User: The target is an archease domain-containing protein from Candidatus Acetothermia bacterium, possibly a single domain: MEEIIIQRDEQNRILGLTGRGMEEGSLATTSTLHFLQATISSMTDYLHVTPDFSVGKELHLVVDRSDSHLNREIDAIMETLVIGLKMLAKEYPGDFVVHEATVSIRV

The starting binder is a nanobody: QVQLVESGGGVVQTGDSLMLSCTVSGHTLSRYSVGWFRQTPRKQREFVAAISSSGDDTIYGNSVKGRFTVSRDNAKNMVYLRMNSLKPEDTAVYFCAVSLFQVYYARRPSFLQYWGQGTQVTVSS

In silico complex, binder last:
């Protein structure tokens, strides 16, 4: 079972996501990574920012919001990713689940 | 921007060996998995070999397994494809490309974010 946790701040802005239960060659993992590739490519090639991420048995992604002028664009890209992941969870309910969590940001 | 450059292509004879190199100008290659692909005018692009960012894991296409070796030297910012026992069927333009994901996914063009321009390898009978 692949599980994705969307991490949001107290203003409901997406900070990143974590994933576990990733399995090489599974349809759920492969589909998740296609959405992630599009998301990362949009940030690097269009916005010229690079999120901090790692992909293995667990997935971690932290968006780079250091340039506050890009927050609208980052939100649009990340909300599109979340919509796509939730669509996958509906298609594969035994294999894939998406949850959301609110986190506090510390300096 | 990530710009990949292949080198080492040329014209060789059947049975010869050749080594291709791949690097990126002005950036580090060490965080990427790297895939090698080849293209002929008549055929779909073919997966050749891939290597993980650490260099610990490699994957080979069936047509080259046992003859080709992919390696990397992260200190030199280089990835290599050593091609032994070359056949006319190996004649192609060879491309390197990079993925931020595990080496398993570097076999699929959709996971390769940046590509080189290619280097020609021609193997004569």
């Amino acid at each position: 079972m692949e599980e994705i946790i969307i991490q949001r701040d107290e203003q409901n802005r997406i900070l990143g996501l974590t994933g576990r239960g990733m399995e090489e060659g599974s349809l759920a993992t492969t589909s998740t990574l296609h959405f992630l590739q599009a998301t990362i490519s949009s940030m690097t090639d269009y916005l010229h920012v690079t999120p901090d991420f790692s992909v293995g048995k667990e997935l971690h992604l932290v968006v780079d919001r250091s340039d506050s002028h890009l927050n609208r664009e980052i939100d649009a890209i990340m909300e599109t990713l979340v919509i796509g992941l939730k669509m996958l969870a509906k298609e594969y309910p035994g294999d894939f689940v998406v949850h959301e969590a609110t986190v506090s940001i510390r300096v | 921007q990530v710009q990949l450059v292949e080198s080492g292509g040329g014209v060789v004879q059947t049975g010869d060996s050749l080594m291709l190199s791949c690097t990126v100008s002005g950036h580090t290659l060490s965080r990427y998995s790297v895939g090698w692909f080849r293209q002929t005018p008549r055929k779909q692009r073919e997966f050749v070999a891939a290597i993980s960012s650490s260099g610990d894991d490699t994957i080979y296409g069936n047509s080259v397994k046992g003859r080709f070796t992919v390696s990397r030297d992260n200190a030199k910012n280089m990835v290599y494809l050593r091609m032994n026992s070359l056949k006319p069927e190996d004649t192609a333009v060879y491309f390197c490309a990079v993925s931020l994901f595990q080496v398993y996914y570097a076999r699929r063009p959709s996971f390769l974010q940046y590509w080189g321009q290619g280097t020609q390898v021609t193997v004569s009978s």

Where do they meet?

Reply: The nanobody's CDR3 loop lies across a target helix bearing Leu33, His34 and Gln37, a strand bearing Phe53 and Val55, and a loop around Glu24. Numbering is sequential along each chain, not an antibody scheme. Positions from 100 up belong to the binder's CDR3; lower ones are the target's unless stated otherwise. All structures and binding outcomes here are computed, not measured.

User: What does Q102S+Y105S+Q113S do?

Reply: It is predicted to impair binding severely. Originally Gln102 rests on Val55, Tyr105 on Leu33, and Gln113 hydrogen-bonds to Thr44. The serines may be too short to substitute, but the variant has no reliable pose to inspect.

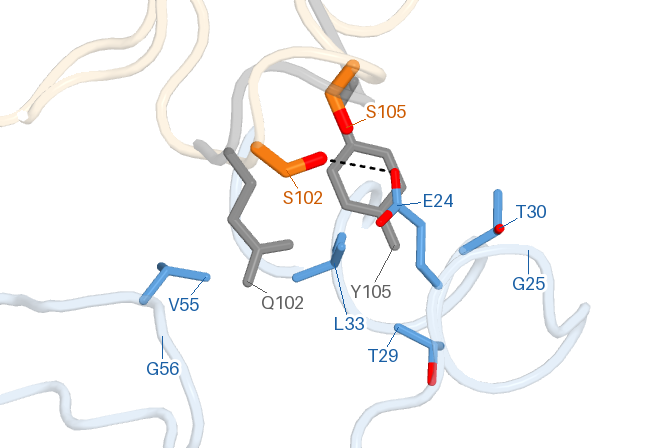
Q102S and Y105S near Leu33 and Val55, with old side chains gray, new ones orange and target residues blue. Only one of the repeated predictions is pictured each time, with dashes for its possible hydrogen bonds; the description keeps to bonds found in a majority of the models.

User: And L100W+F111L?

Reply: This is expected to enhance affinity and becomes the baseline. Leu100 touched only Phe53, whereas Trp100 also covers Gln37, Ile40 and Ser41, plausibly because its broad ring bridges helix and strand. Leu111 keeps Leu33 and His34 but gives up Thr30. Elsewhere, backbone hydrogen bonds form from Gln102 to Val55, and Tyr104 bonds to the Lys57 backbone, while Gln113 loses Thr44. Neither substitution can be credited alone.

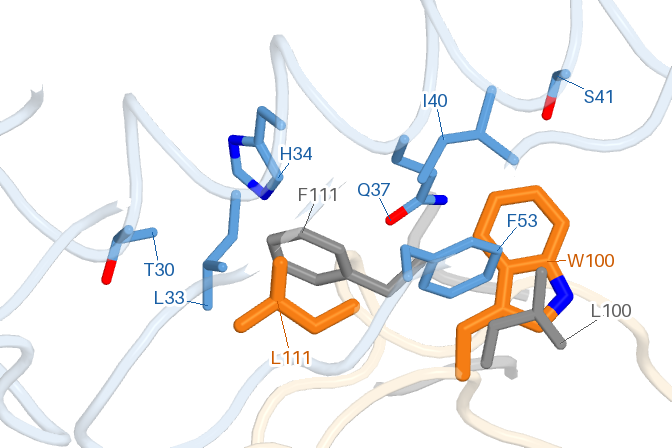
L100W and F111L with Leu33, His34, Ile40 and Phe53.

User: What about Y104G+Y105F?

Reply: The predicted effect is negative. Gly104 gives up tyrosine's packing on Glu24 and Gly56 and its bond to Lys57. Phe105 stays against Thr29 and Leu33 but loses Val55 and, lacking a hydroxyl, the hydrogen bond to the Gly56 backbone. Either loss could contribute.

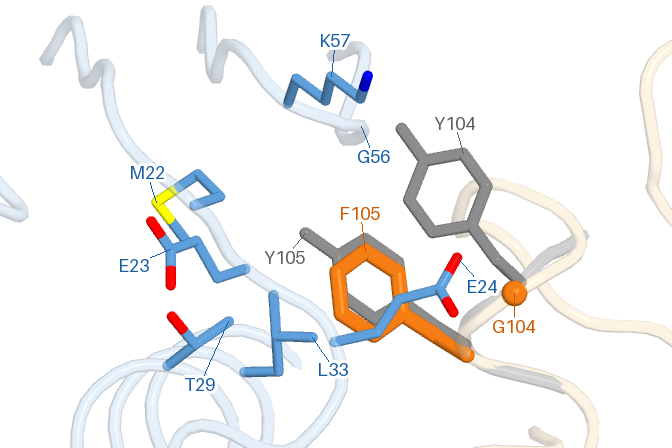
Y104G and Y105F with Glu24, Leu33, Gly56 and Lys57.

User: How does W100Y+L111N fare?

Reply: It is expected to reduce affinity. Tyr100 retains most of tryptophan's contacts and hydrogen-bonds to Ser41. Asn111 bonds to Gln37 through its backbone but leaves Leu33 and His34, and Ser110 also loses His34. New polar contacts, including an Arg108 salt bridge to Glu24, apparently fail to compensate.

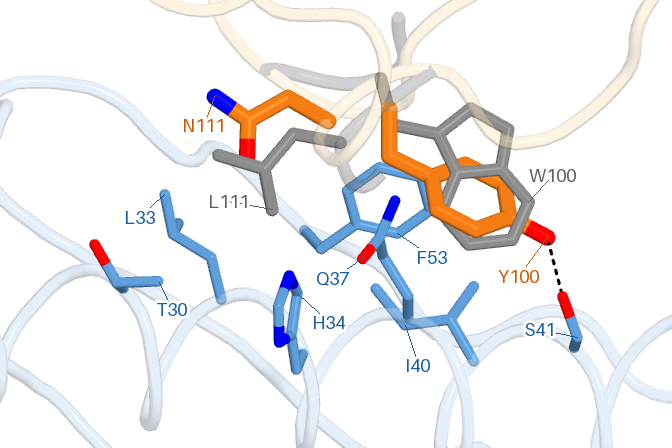
W100Y and L111N with Leu33, His34, Gln37 and Ser41.

User: What happens with R108H+Q113E?

Reply: The predicted effect is strongly negative, and no dependable pose emerges. Arg108 only grazed Thr30, while Gln113 packed against and hydrogen-bonded to Gln37. Glutamate cannot donate that bond, and the pair makes the loop more negative near an acidic target, which may matter.

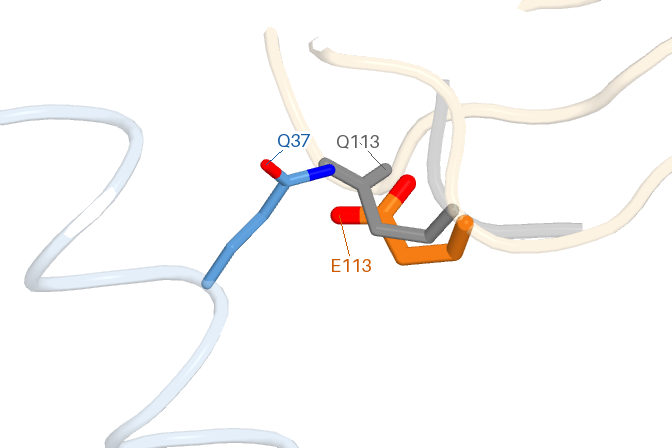
Q113E beside Gln37.

User: And F101W+L111A+L112R?

Reply: Affinity is expected to fall sharply, with the binder's placement uncertain. Phe101 sat on Leu33 and Val55, Leu111 on Leu33 and His34, and Leu112 hardly reached Gln37. Tryptophan might crowd this greasy patch, alanine underfill it, or arginine disturb the loop.

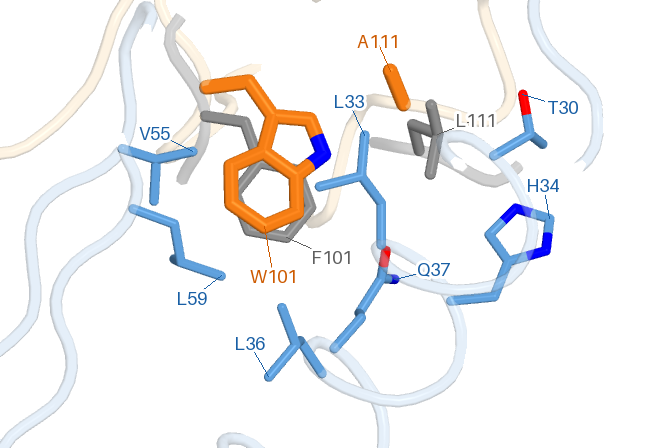
F101W and L111A with Leu33, His34 and Val55.

User: What about Y104A+L111V?

Reply: This is predicted to impair binding greatly, leaving no trustworthy pose. Alanine removes the ring that lay on Glu24 and Gly56. Valine, shorter than leucine and branched near the backbone, may not reach Leu33 and His34.

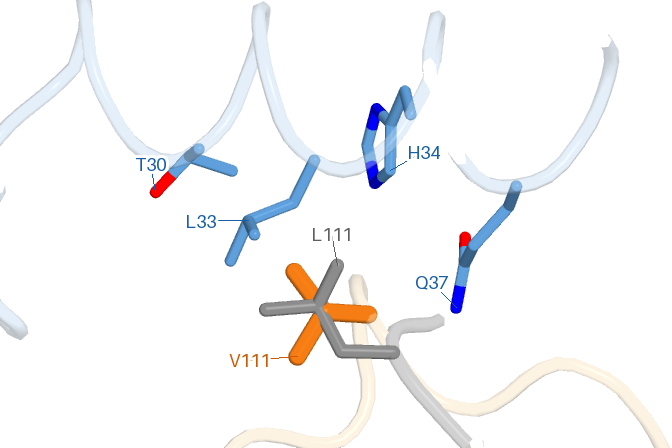
L111V with Leu33 and His34.

User: How about Y104D+R108S+L111Y?

Reply: A large reduction in affinity is expected. Asp104 and Ser108 scarcely meet Glu24, and aspartate brings a like charge toward it. Tyr111 keeps Leu33 but trades His34 for Glu24, Gly25 and Thr30, while Ser110 holds His34 only through its backbone. The bulkier ring may seat the loop less well despite its new hydrogen bonds.

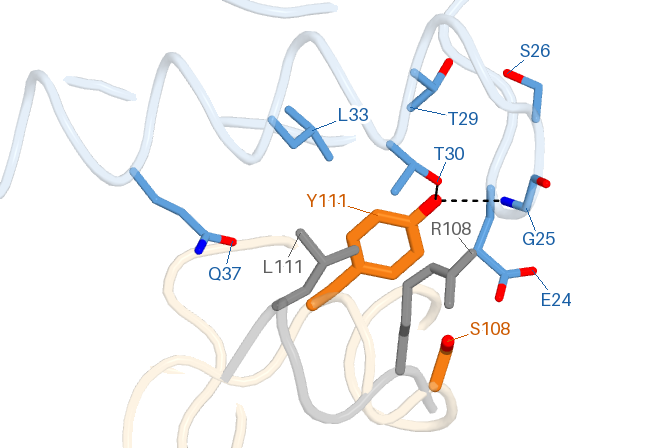
R108S and L111Y with Glu24, Gly25, Thr30 and Leu33.

User: And F101P+Y104N+R108Q?

Reply: The predicted effect is heavily negative, with no settled pose. Proline removes the ring on Leu33 and Val55 and constrains the backbone, a plausible cause. However, Tyr104, which contacted Glu24, Gly56 and Lys57, and the peripheral Arg108 change too.

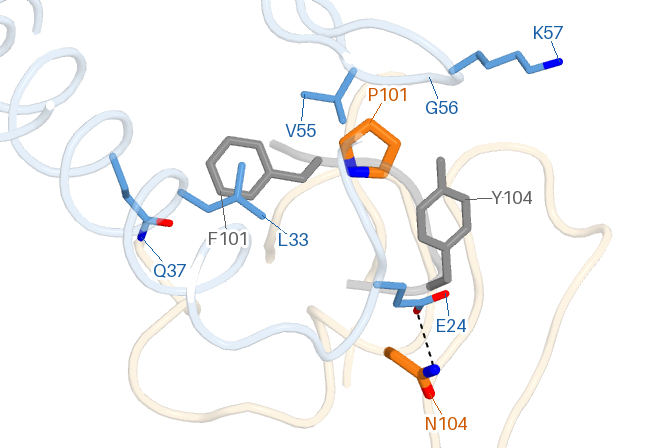
F101P and Y104N with Glu24, Leu33, Val55 and Lys57.

User: What does Y105V+S110E do?

Reply: It is expected to reduce affinity drastically, and the complex cannot be modelled reliably. Tyr105 spanned Glu24, Thr29, Leu33, Val55 and Gly56, probably too much surface for valine. Ser110 hydrogen-bonded to His34, where a long, charged glutamate may fit poorly.

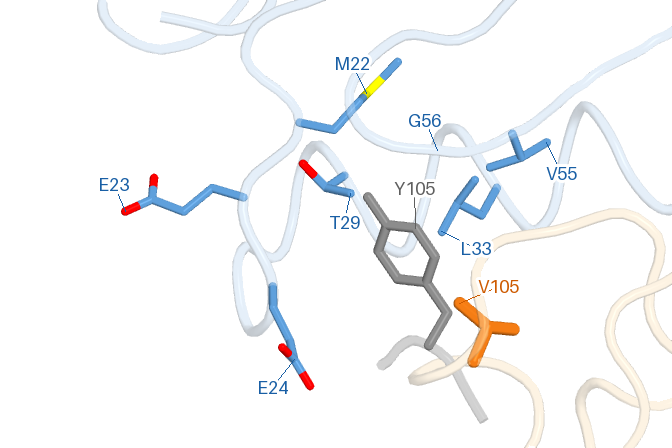
Y105V with Glu24, Thr29, Leu33 and Gly56.

User: What about Y104G+R108N?

Reply: This is predicted to improve binding, so it becomes the baseline. Gly104 again sheds tyrosine's contacts, Asn108 brushes Thr30 as arginine did, and the Leu111 backbone gains a hydrogen bond to Gln37. Those contacts hardly explain the gain, but Tyr104 appears dispensable here.

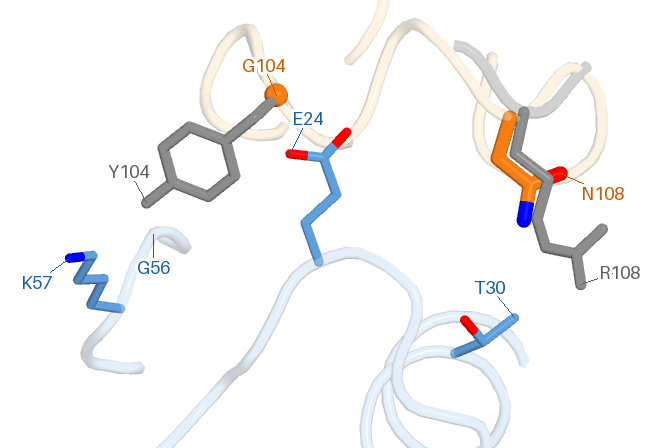
Y104G and R108N with Glu24, Thr30, Gly56 and Lys57.

User: And L29F+Y105F?

Reply: Predicted binding is essentially unchanged, and the baseline stays. Binder position 29, in CDR1, makes no lasting target contact with either residue. Phe105 keeps most of tyrosine's packing and adds Glu23, but loses Val55 and the Gly56 bond; Leu111 loses its Gln37 bond. The ring seems to matter more than the hydroxyl.

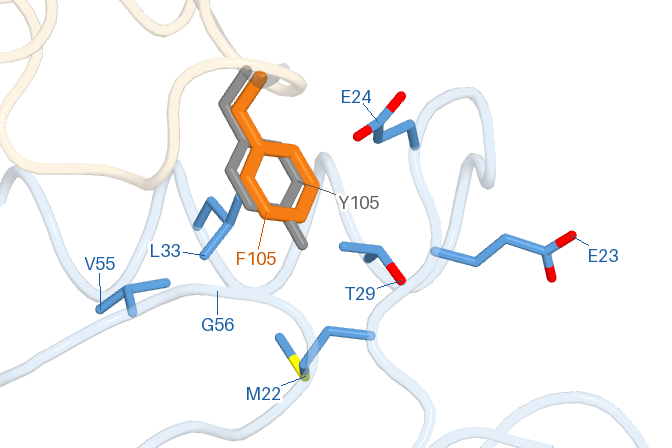
Y105F with Glu23, Thr29, Leu33 and Gly56.

User: How does L29F+Q102A+G104L fare?

Reply: The predicted effect is positive, making this the new baseline. The binder's Phe29 remains away from the target. Ala102 loses glutamine's packing on Val55 and Gly56 but keeps the backbone bond to Val55, which needs no long side chain. Leu104 packs on Glu24, which glycine only skimmed. That may help, though it is not isolated, and both the Arg107 salt bridge to Glu24 and the Leu111 bond to Gln37 disappear.

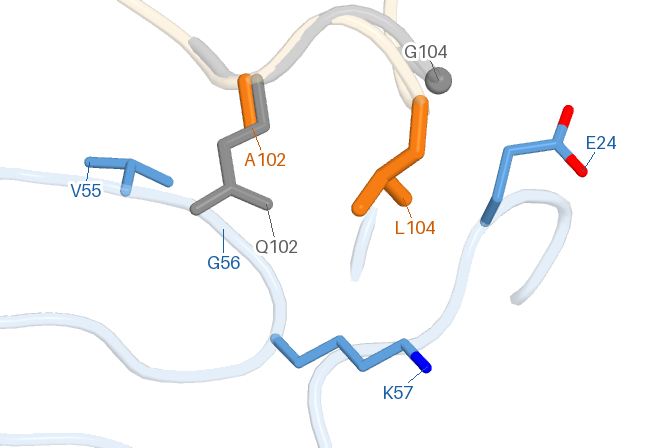
Q102A and G104L with Glu24, Val55 and Gly56.

User: What about R107E+S110G?

Reply: Affinity is expected to drop. Arg107 was marginally in touch with Glu24, and Glu107 puts a negative charge beside it, probably causing repulsion. Gly110 keeps the backbone bond to Gln37 but has no hydroxyl for His34.

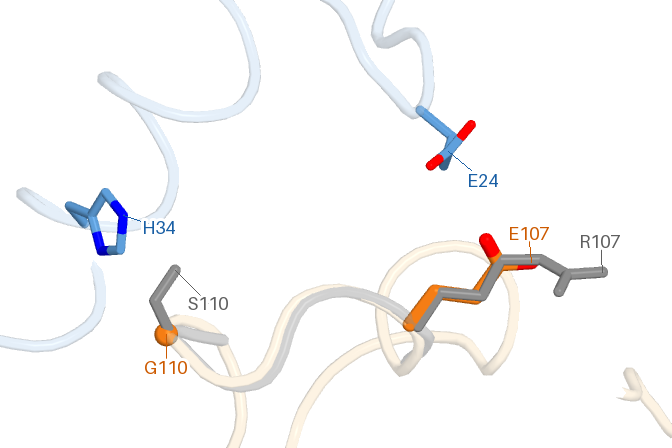
R107E and S110G with Glu24 and His34.

User: And F101D+L111I?

Reply: This is predicted to impair binding badly. Phe101 covered Leu33, Gln37 and Val55, while Asp101 barely reaches Val55; a carboxylate likely suits that nonpolar surface poorly. Ile111 leaves Leu33 and bonds to Gln37 through its backbone. The binder shifts, separating Ala102 from Val55 and Leu104 from Glu24, and breaking Gln113's bond to Gln37.

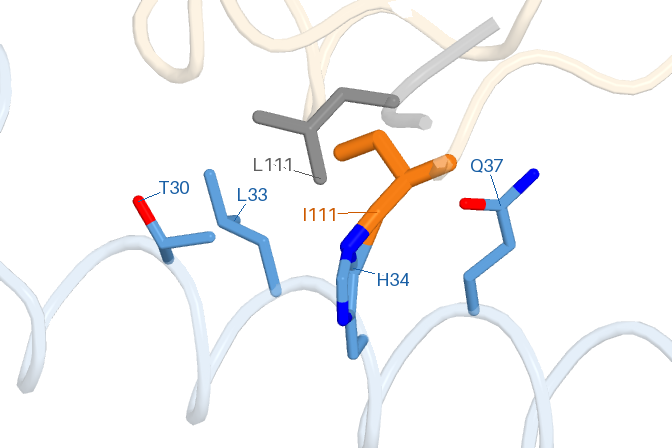
L111I with Leu33, His34 and Gln37.

User: What happens with R31Y+L104V?

Reply: The predicted effect is negative. In the binder's CDR1, Arg31 grazed Phe53, while Tyr31 makes no stable contact. Val104 still packs on Glu24, but Gln113 loses its hydrogen bond to Gln37. These small differences leave the cause unclear.

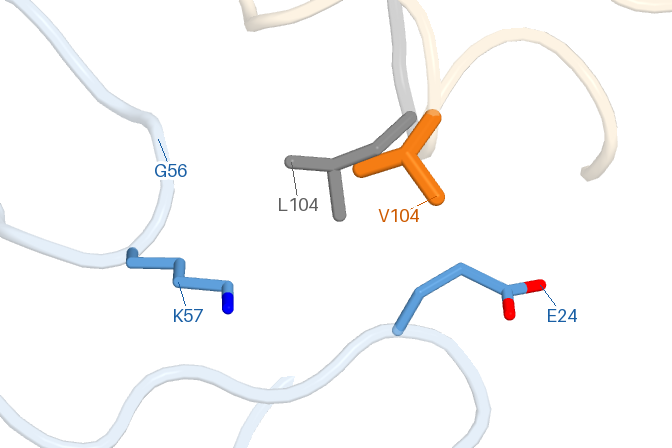
L104V with Glu24, Gly56 and Lys57.

User: And F101Y+Y105S+Q113S?

Reply: It is expected to reduce affinity steeply, with no credible pose. Tyr101 would bring a hydroxyl to the Leu33 and Val55 patch, while the serines remove Tyr105's broad ring and Gln113's reach to Gln37. Both serines also appeared in the first variant, which makes them suspects.

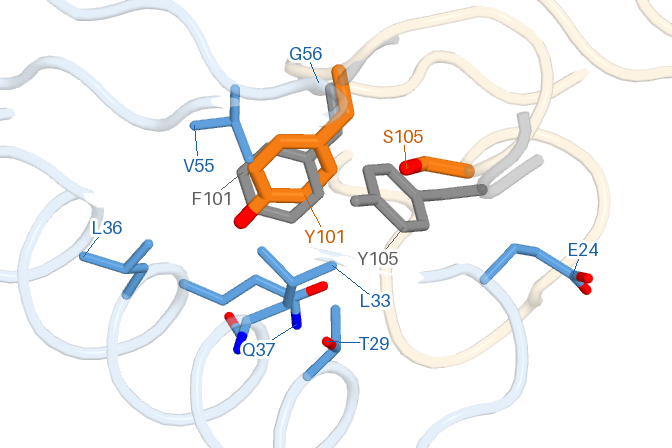
F101Y and Y105S, overlaid on the earlier design's pose, with Leu33, Gln37, Val55 and Gly56.

User: Which design is best overall?

Reply: The one carrying L29F+L100W+Q102A+Y104L+R108N+F111L. It is predicted to bind far better than the start, with a confidently modelled interface.

Its sequence is: QVQLVESGGGVVQTGDSLMLSCTVSGHTFSRYSVGWFRQTPRKQREFVAAISSSGDDTIYGNSVKGRFTVSRDNAKNMVYLRMNSLKPEDTAVYFCAVSWFAVLYARNPSLLQYWGQGTQVTVSS

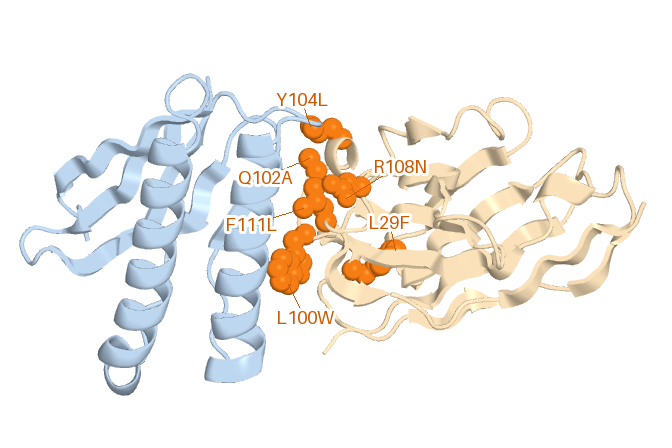
The final complex, with the target pale blue, the binder pale orange and side chains that differ from the start as orange spheres.

User: So what does this target want from a binder?

Reply: The predictions favor a CDR3 that lays large hydrophobic side chains across the helix and strand: Trp100 on Gln37, Ile40, Ser41 and Phe53, Phe101 on Leu33 and Val55, an aromatic ring at 105 on Thr29 and Leu33, and Leu111 on Leu33. Neutral hydrogen bonds complete the interface, from Ser110 to His34, Gln113 to Gln37, and the backbone at 102 to Val55. Position 102 can be small, and 104 is more permissive, with leucine in the best design.

They disfavor added negative charge, notably near Glu24 or the hydrophobic patch, small residues at 105, and replacing Phe101 or Leu111. Because every variant combines substitutions, these preferences remain inferences.